# Fitting a nanobody to the helical face of a UPF0342 protein

The surface covered by this nanobody was almost entirely helical, with hydrophobic side chains lying among polar and charged ones. It belonged to the UPF0342 protein SAMN02745249_01401 from Carnobacteriaceae. All structures and changes in binding described here were computed, not measured.

Target sequence: MANIYDTANQLEGELREAEQYKALAKAYEEIRADEAASEVLTEFQALQQTLYEKQQAGEEISEEEALQAQNVSGKMTENELTMELMEKERALNQVLNDINGIIMKPVQDIYQG

Starting nanobody: DVQLVESGGGLVQAGGSLRLSCAASGFTFSFYDVYWGRQAPGKGREWVSGIYWADGKTAYASSVKGRFTISRDNAKNTLYLQMNNLKPEDTALYYCAKGEVLRLGSDYWGQGTQVTVSS

This is the structural model for those sequences.
């Protein structure tokens, strides 16, 4: 008789085989092999971390940070590898959000009665 | 604090239209992907439509393409979903969401607005 944890482990295995997972993994490998794309992605990751930390602290971003965000956005859209990465991340994120919605349904049913 | 407040839901006959709004606060709205999801009775949540922050491109689930139009107004921190030619299968609780690109699976969701399409 399968238990809930066996089912979760099977889901992990199926997720590793999903086209969206494989596509994202490949997109990261391509970026790691390209020095220019790696630099742009690193800049983007640093920016996103700063925005996340300010959000959690209830802080506003500075005018300098806003200008930096516009500059990094331009770099991300001009590089083909970072654009492809963002597309693959969005695709996998959709799968993960859909799965989370399914998993949370029983809990939401309790809250909604 | 991050807040996403949906509005504009209601009861409408099949073939009708509704426009949903999502008022956002507590984060720098223009620097995040934003999107709509929905949850039909007895089903899991599904993605409906989104706007990408970096290039502003829009995307739609195949079930709503051609009928729904997503837009954002960064000056008003507001996300919209224009829903035309509504069908009974569009009946759902509609949520807006703030995407967390480098934090997959951690998106922030609003409390939702009910859309009911009667035949």
């Amino acid at each position: 008789m399968a238990n809930i944890y066996d089912t979760a482990n099977q889901l992990e295995g199926e997720l590793r085989e999903a086209e969206q997972y494989k596509a994202l993994a490949k997109a990261y490998e391509e970026i790691r092999a390209d020095e220019a794309a790696s630099e742009v992605l690193t800049e983007f990751q640093a920016l996103q971390q700063t925005l996340y930390e300010k959000q959690q602290a209830g802080e506003e971003i500075s005018e300098e940070e806003a200008l930096q965000a516009q500059n990094v956005s331009g770099k991300m859209t001009e590089n083909e590898l970072t654009m492809e990465l963002m597309e693959k991340e969005r695709a996998l994120n959709q799968v993960l959000n859909d799965i989370n919605g399914i998993i949370m349904k029983p809990v939401q049913d309790i809250y909604q009665g | 604090d991050v807040q996403l407040v949906e509005s504009g839901g209601g009861l409408v006959q099949a073939g009708g239209s509704l426009r949903l709004s999502c008022a956002a606060s507590g984060f720098t709205f223009s620097f995040y992907d934003v999107y709509w999801g929905r949850q039909a009775p007895g089903k899991g949540r599904e993605w409906v439509s989104g706007i990408y922050w970096a290039d502003g491109k829009t995307a739609y689930a195949s079930s709503v393409k051609g009928r729904f139009t997503i837009s954002r107004d960064n000056a008003k921190n507001t996300l919209y979903l224009q829903m035309n030619n509504l069908k009974p299968e569009d009946t759902a609780l509609y949520y807006c969401a703030k995407g967390e690109v480098l934090r997959l699976g951690s998106d922030y969701w609003g409390q939702g607005t009910q859309v009911t399409v009667s035949s």

Residues were numbered sequentially along each chain, not by an antibody scheme. Each variant was compared with the working design, the best one so far.

## The CDR1 edge and the CDR3 loop

For Thr28 to Ile in CDR1, the predicted verdict was an equivalent binder. Isoleucine kept threonine's contact with target Ile61 and also reached Leu51, without evident benefit, so threonine stayed.

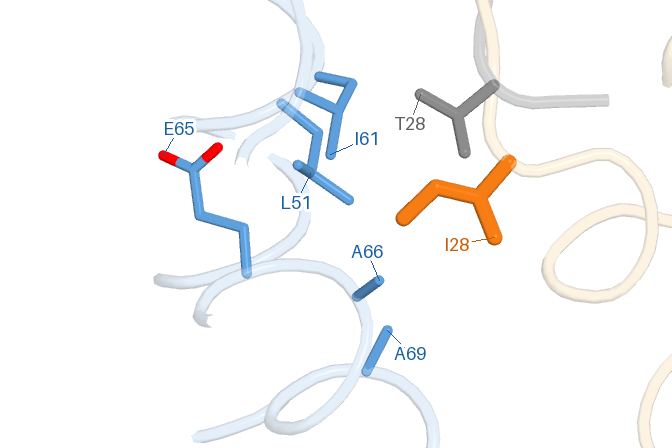
Thr28 to Ile near target Leu51 and Ile61, with the old side chain gray, the new one orange and target residues blue. These views use one predicted model apiece and draw its polar contacts as dashes; the text goes by what most predictions agree on, which may be fewer bonds.

Leu104 to Glu with Asp107 to Glu, both in CDR3, was predicted to fall far below the working design. Leucine had rested against target Glu89, Leu92, Asn93 and Leu96, while aspartate hydrogen-bonded to Asn93 and Asn97. The variant could not be placed reliably; either a charge on that partly hydrophobic patch or a longer hydrogen-bonding side chain may have hurt.

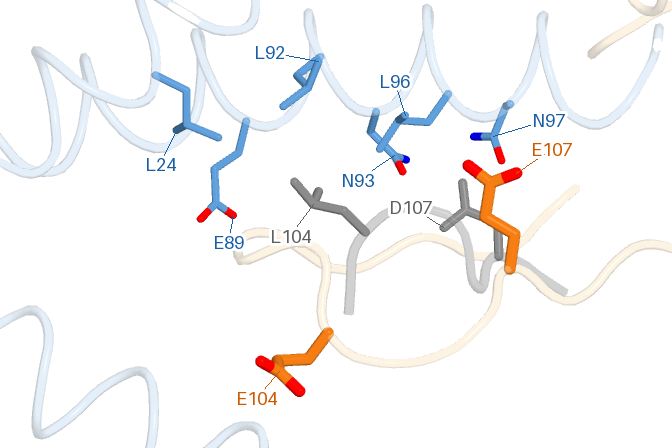
Leu104 to Glu and Asp107 to Glu, laid onto the earlier pose near target Leu92, Asn93 and Asn97.

Leu104 to Lys gave a worse predicted binder, again with no dependable pose. Since a positive charge also fared poorly, the patch probably preferred an uncharged partner.

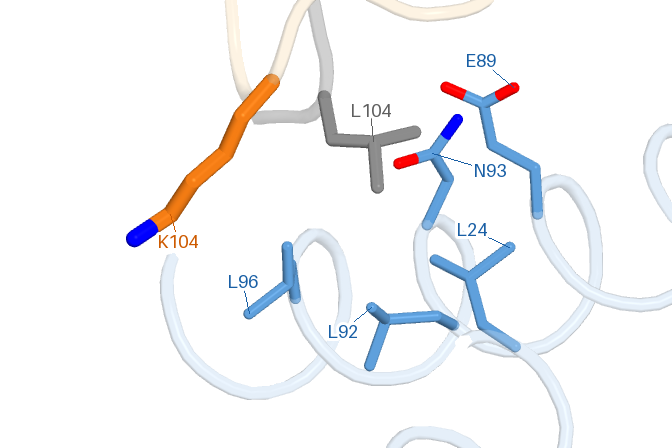
Leu104 to Lys near target Glu89, Leu92 and Leu96.

Gly26 to Thr in CDR1 with Lys98 to Thr in CDR3 was computed to be equivalent. Glycine's faint contact and lysine's hydrogen bond, both with target Gln55, disappeared, while binder Phe31 and Trp53 gained packing. Those gains may have compensated, or Gln55 mattered little. Neither mutation was kept.

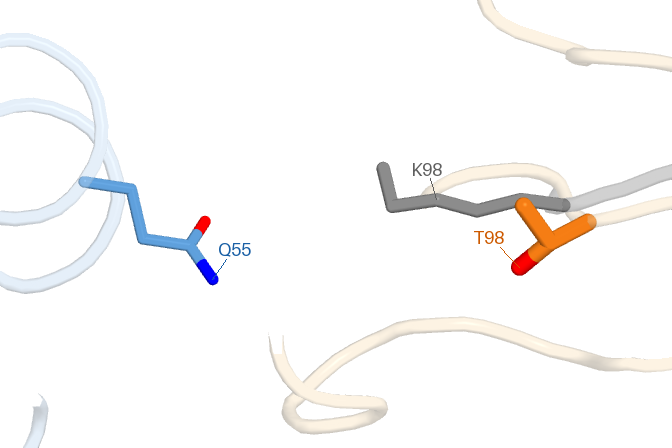
Lys98 to Thr beside target Gln55.

## CDR3 around target Phe44 and Glu89

Val101 to Phe outperformed the working design in the predictions and replaced it. Valine had packed only against target Phe44. The larger ring also reached Met76, Leu85, Met86 and Glu89, and the backbone hydrogen-bonded to Gln48. Fuller occupation of this largely hydrophobic pocket likely explained the gain.

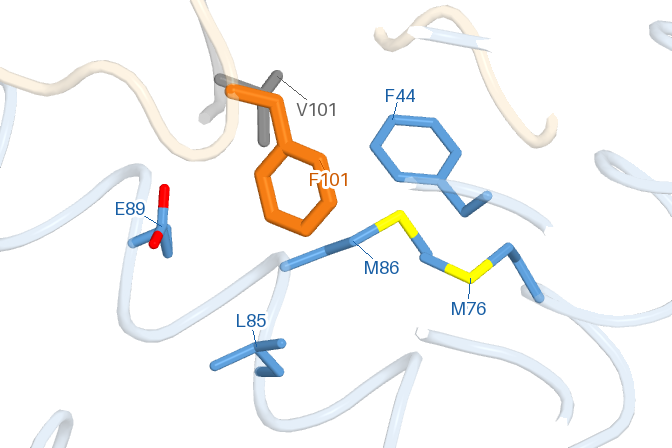
Val101 to Phe among target Phe44, Met76, Leu85 and Met86.

Gly105 to Glu was expected to bind worse. Glycine had made no steady contact, and glutamate merely grazed target Tyr52. Binder Glu100 gained a backbone hydrogen bond, but Leu102 and Leu104 lost some packing, suggesting that the added side chain disturbed the loop.

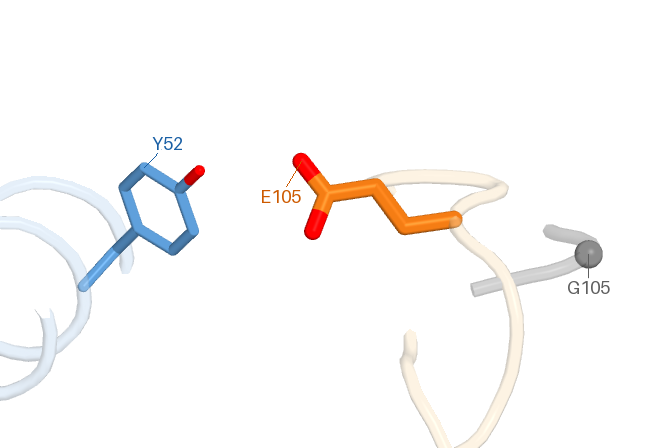
Gly105 to Glu near target Tyr52, with the old binder laid onto the new pose.

For Tyr32 to Ile in CDR1 with Leu104 to Pro, the predicted verdict was a greatly improved binder, and both were carried forward. Isoleucine gave up tyrosine's light touch on target Leu51 and Gln55. Proline still met Glu89 and Asn93 but no longer Leu92 or Leu96, and binder Phe31 gained contact with target Gln48. These contacts did not explain so large a gain. Proline may have stiffened CDR3, but neither mutation was tested alone.

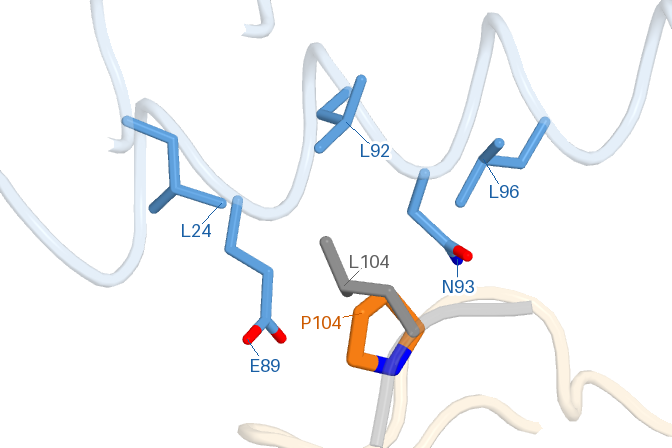
Leu104 to Pro near target Glu89, Leu92, Asn93 and Leu96.

Asp55 to Thr in CDR2 with Leu102 to Asp was modelled to underperform by a wide margin. Asp55 had only brushed target Thr77 and Met83, whereas Leu102 had packed against Phe44 and Gln45, its backbone bonded to Glu89. No reliable pose emerged, but a carboxylate between an aromatic ring and another acid was a plausible liability.

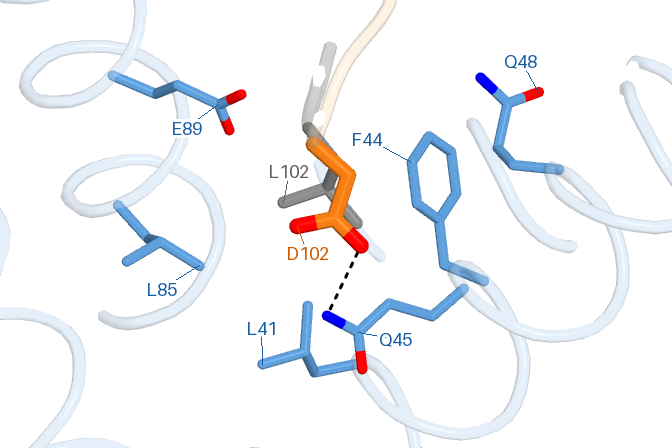
Leu102 to Asp near target Phe44, Gln45 and Glu89.

Asp55 to Ser with Phe101 to Ser made a far worse predicted binder. Ser55 kept aspartate's faint contacts. Ser101 retained target Phe44 and the backbone bond to Gln48 but lost Leu41, Met76, Leu85, Met86 and Glu89. That fitted the pocket's apparent need for bulk, although Ser55 could have contributed.

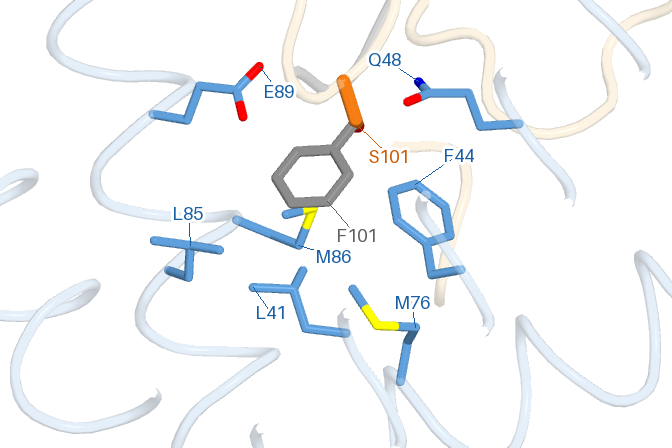
Phe101 to Ser among target Leu41, Phe44, Met76 and Met86.

## CDR2 and its neighbours

Tyr52 to His with Asp55 to Met, both in CDR2, was computed to be severely impaired. Binder Tyr52 had lain against target Arg90, while histidine met Met86 instead. Methionine packed more fully than aspartate against Thr77 and Met83. Losing the aromatic contact with arginine may have outweighed this, though the effects were not separated.

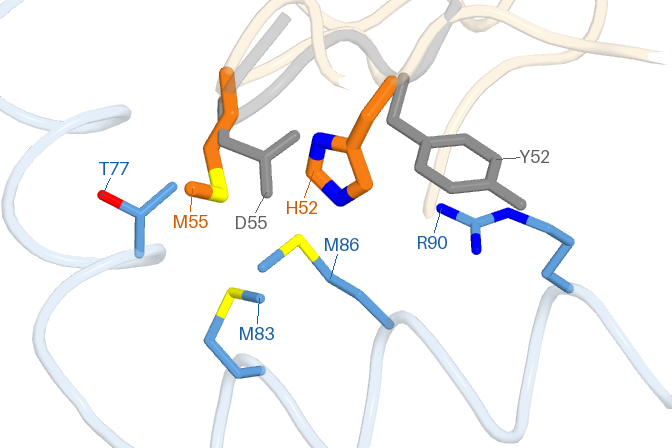
Tyr52 to His and Asp55 to Met near target Thr77, Met83, Met86 and Arg90.

Phe29 to Thr with Tyr35 to Ser, both in CDR1, stood far below the working design in predicted binding. Phe29 had lacked steady target contact, and Tyr35 had only grazed target Asn97, so direct contacts explained little. The variant had no trustworthy pose; perhaps these rings supported the nanobody's own loops.

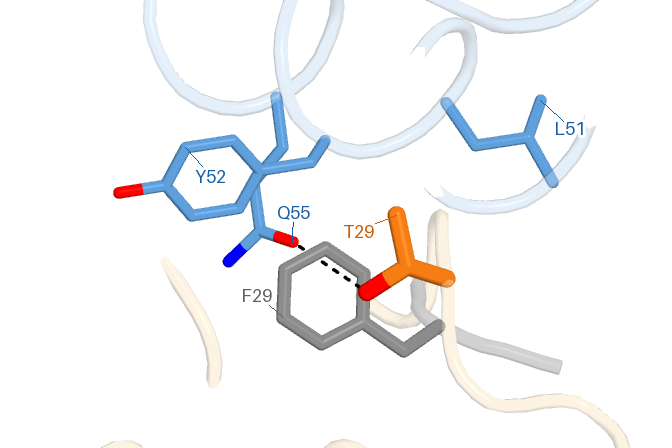
Phe29 to Thr with target Leu51, Tyr52 and Gln55.

Asp55 to Gly with Arg103 to Gln in CDR3 was expected to bind much worse. Glycine gained a backbone hydrogen bond to target Ser73, while glutamine lost arginine's packing against target Tyr52. Target Arg90 also lost its salt bridge to binder Asp33 and its contact with binder Tyr52, a possibly costly rearrangement that either mutation could have caused.

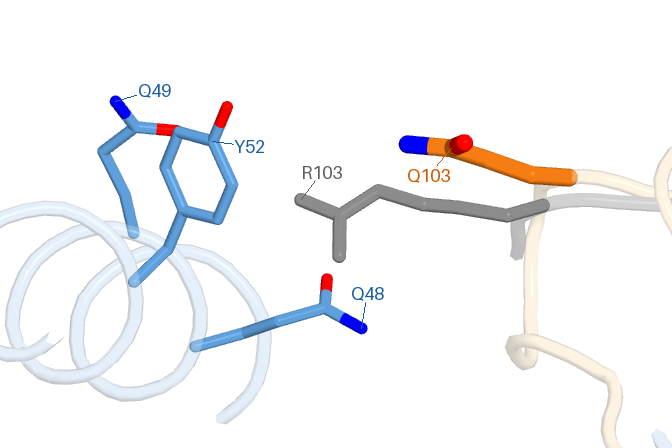
Arg103 to Gln near target Gln48, Gln49 and Tyr52.

## The loops facing target Gln48 and Met86

For Leu102 to Met, the predicted verdict was an equivalent binder, and leucine stayed. Methionine preserved the packing against target Phe44 and Gln45 and the backbone bond to Glu89, as suited a hydrophobic side chain of similar size.

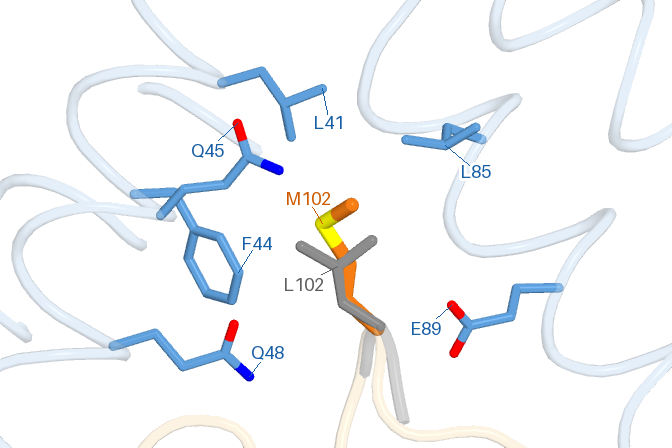
Leu102 to Met near target Phe44, Gln45 and Glu89.

Phe29 to Ile with Ile32 to Phe greatly underperformed in the predictions. Position 29 still made no steady contact, while Phe32 newly reached target Leu51. Binder Phe31 shifted from target Phe44, Leu47 and Gln48 toward Ile61 and Ala66, so the pair may have drawn CDR1 away from the hydrophobic centre.

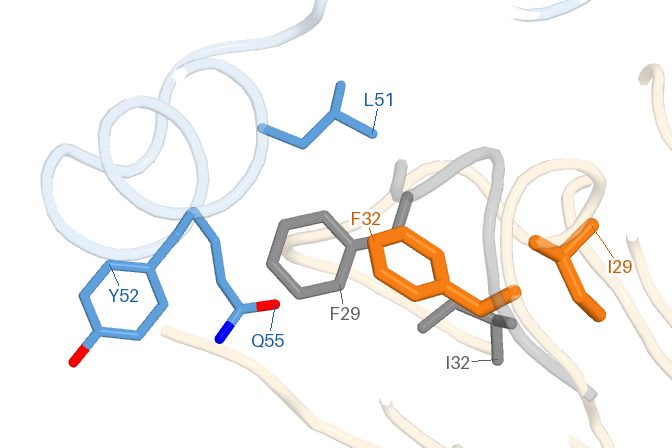
Ile32 to Phe and Phe29 to Ile near target Leu51, Tyr52 and Gln55.

Glu100 to Gln in CDR3 gave a worse predicted binder. Glutamate had hydrogen-bonded to target Gln48, whereas glutamine only skimmed target Gln48, Tyr52 and Glu89. The carboxylate was probably the better acceptor for that amide.

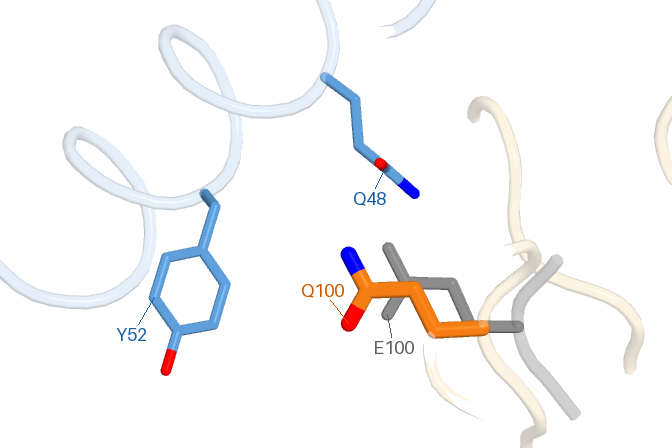
Glu100 to Gln near target Gln48 and Tyr52.

Phe29 to Leu with Glu100 to Gln was computed to be impaired. Leucine, like phenylalanine, made no steady contact, and the hydrogen bond to target Gln48 was again lost. The result resembled that of Gln100 alone, leaving leucine's effect unclear.

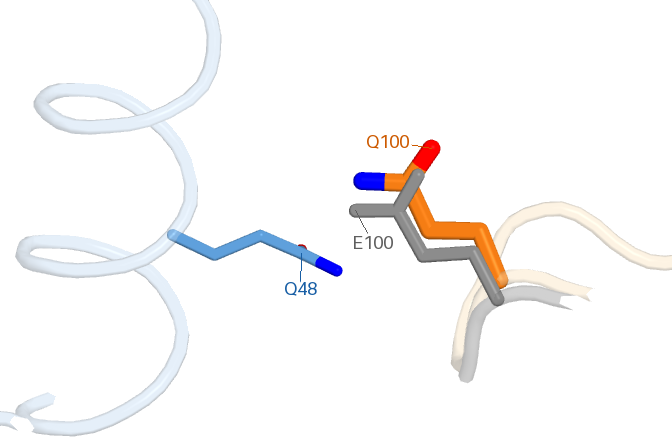
Glu100 to Gln beside target Gln48.

Phe101 to Val with Pro104 to Leu, restoring two starting residues, was predicted to underperform. Valine packed against only target Phe44 and Met86, and binder Glu100 lost its bond to Gln48. Leucine kept proline's contacts and added a backbone bond to target Glu89, apparently too little to compensate.

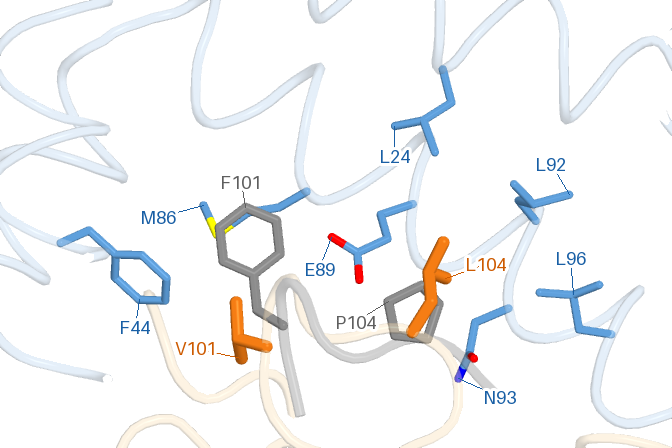
Phe101 to Val and Pro104 to Leu near target Phe44, Met86, Glu89 and Asn93.

Ala54 to Val in CDR2 with Gly99 to Tyr in CDR3 made a better predicted binder, and both were kept. Valine added target Met83 to alanine's contact with Met86. Where glycine had made no steady contact, tyrosine hydrogen-bonded to target Glu89 and packed against Glu89, Arg90 and Asn93. Either or both may have helped by filling unused space.

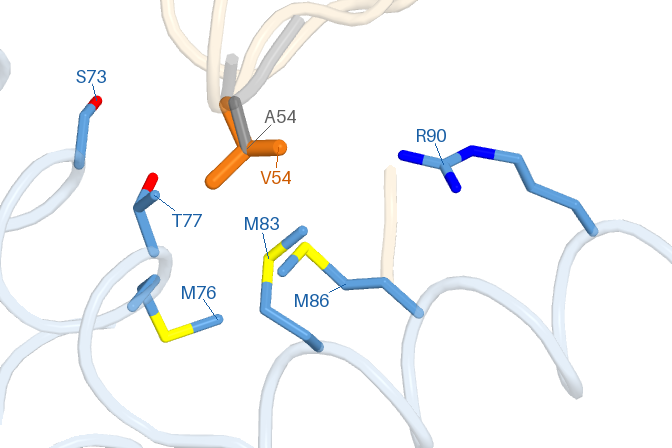
Ala54 to Val near target Met83 and Met86.

## The interface as a whole

The best design overall combined Tyr32 to Ile, Ala54 to Val, Gly99 to Tyr, Val101 to Phe and Leu104 to Pro. It was predicted to bind far better than the start, with a confidently modelled interface.

Final nanobody: DVQLVESGGGLVQAGGSLRLSCAASGFTFSFIDVYWGRQAPGKGREWVSGIYWVDGKTAYASSVKGRFTISRDNAKNTLYLQMNNLKPEDTALYYCAKYEFLRPGSDYWGQGTQVTVSS

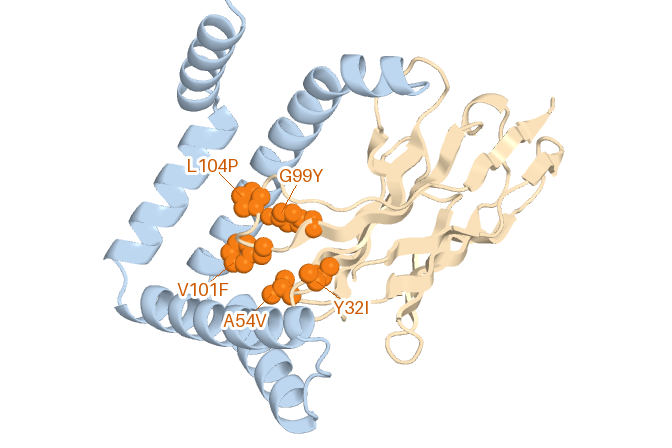
The final complex, with the target pale blue, the binder pale orange and side chains that differ from the start as orange spheres.

The predictions favored hydrophobic coverage of target Phe44 and the nearby methionines. On the binder, that meant a large aromatic at 101, leucine or methionine at 102, and support from Phe31, Trp53 and Val54. Around this centre, the favored design paired binder Glu100 with target Gln48, Tyr99 with Glu89, Asp33 and Tyr52 with Arg90, and Asp107 with Asn93 and Asn97. Ile32 with Pro104, and Val54 with Tyr99, were supported only as pairs.

In the binder, the predictions disfavored a small residue at 101, charge at 104, glutamate at 105 and glutamine at 100. Less certainly, because the mutations came in pairs, they argued against an acid at 102 and against replacing Phe29, Tyr35, Tyr52, Asp55 or Arg103.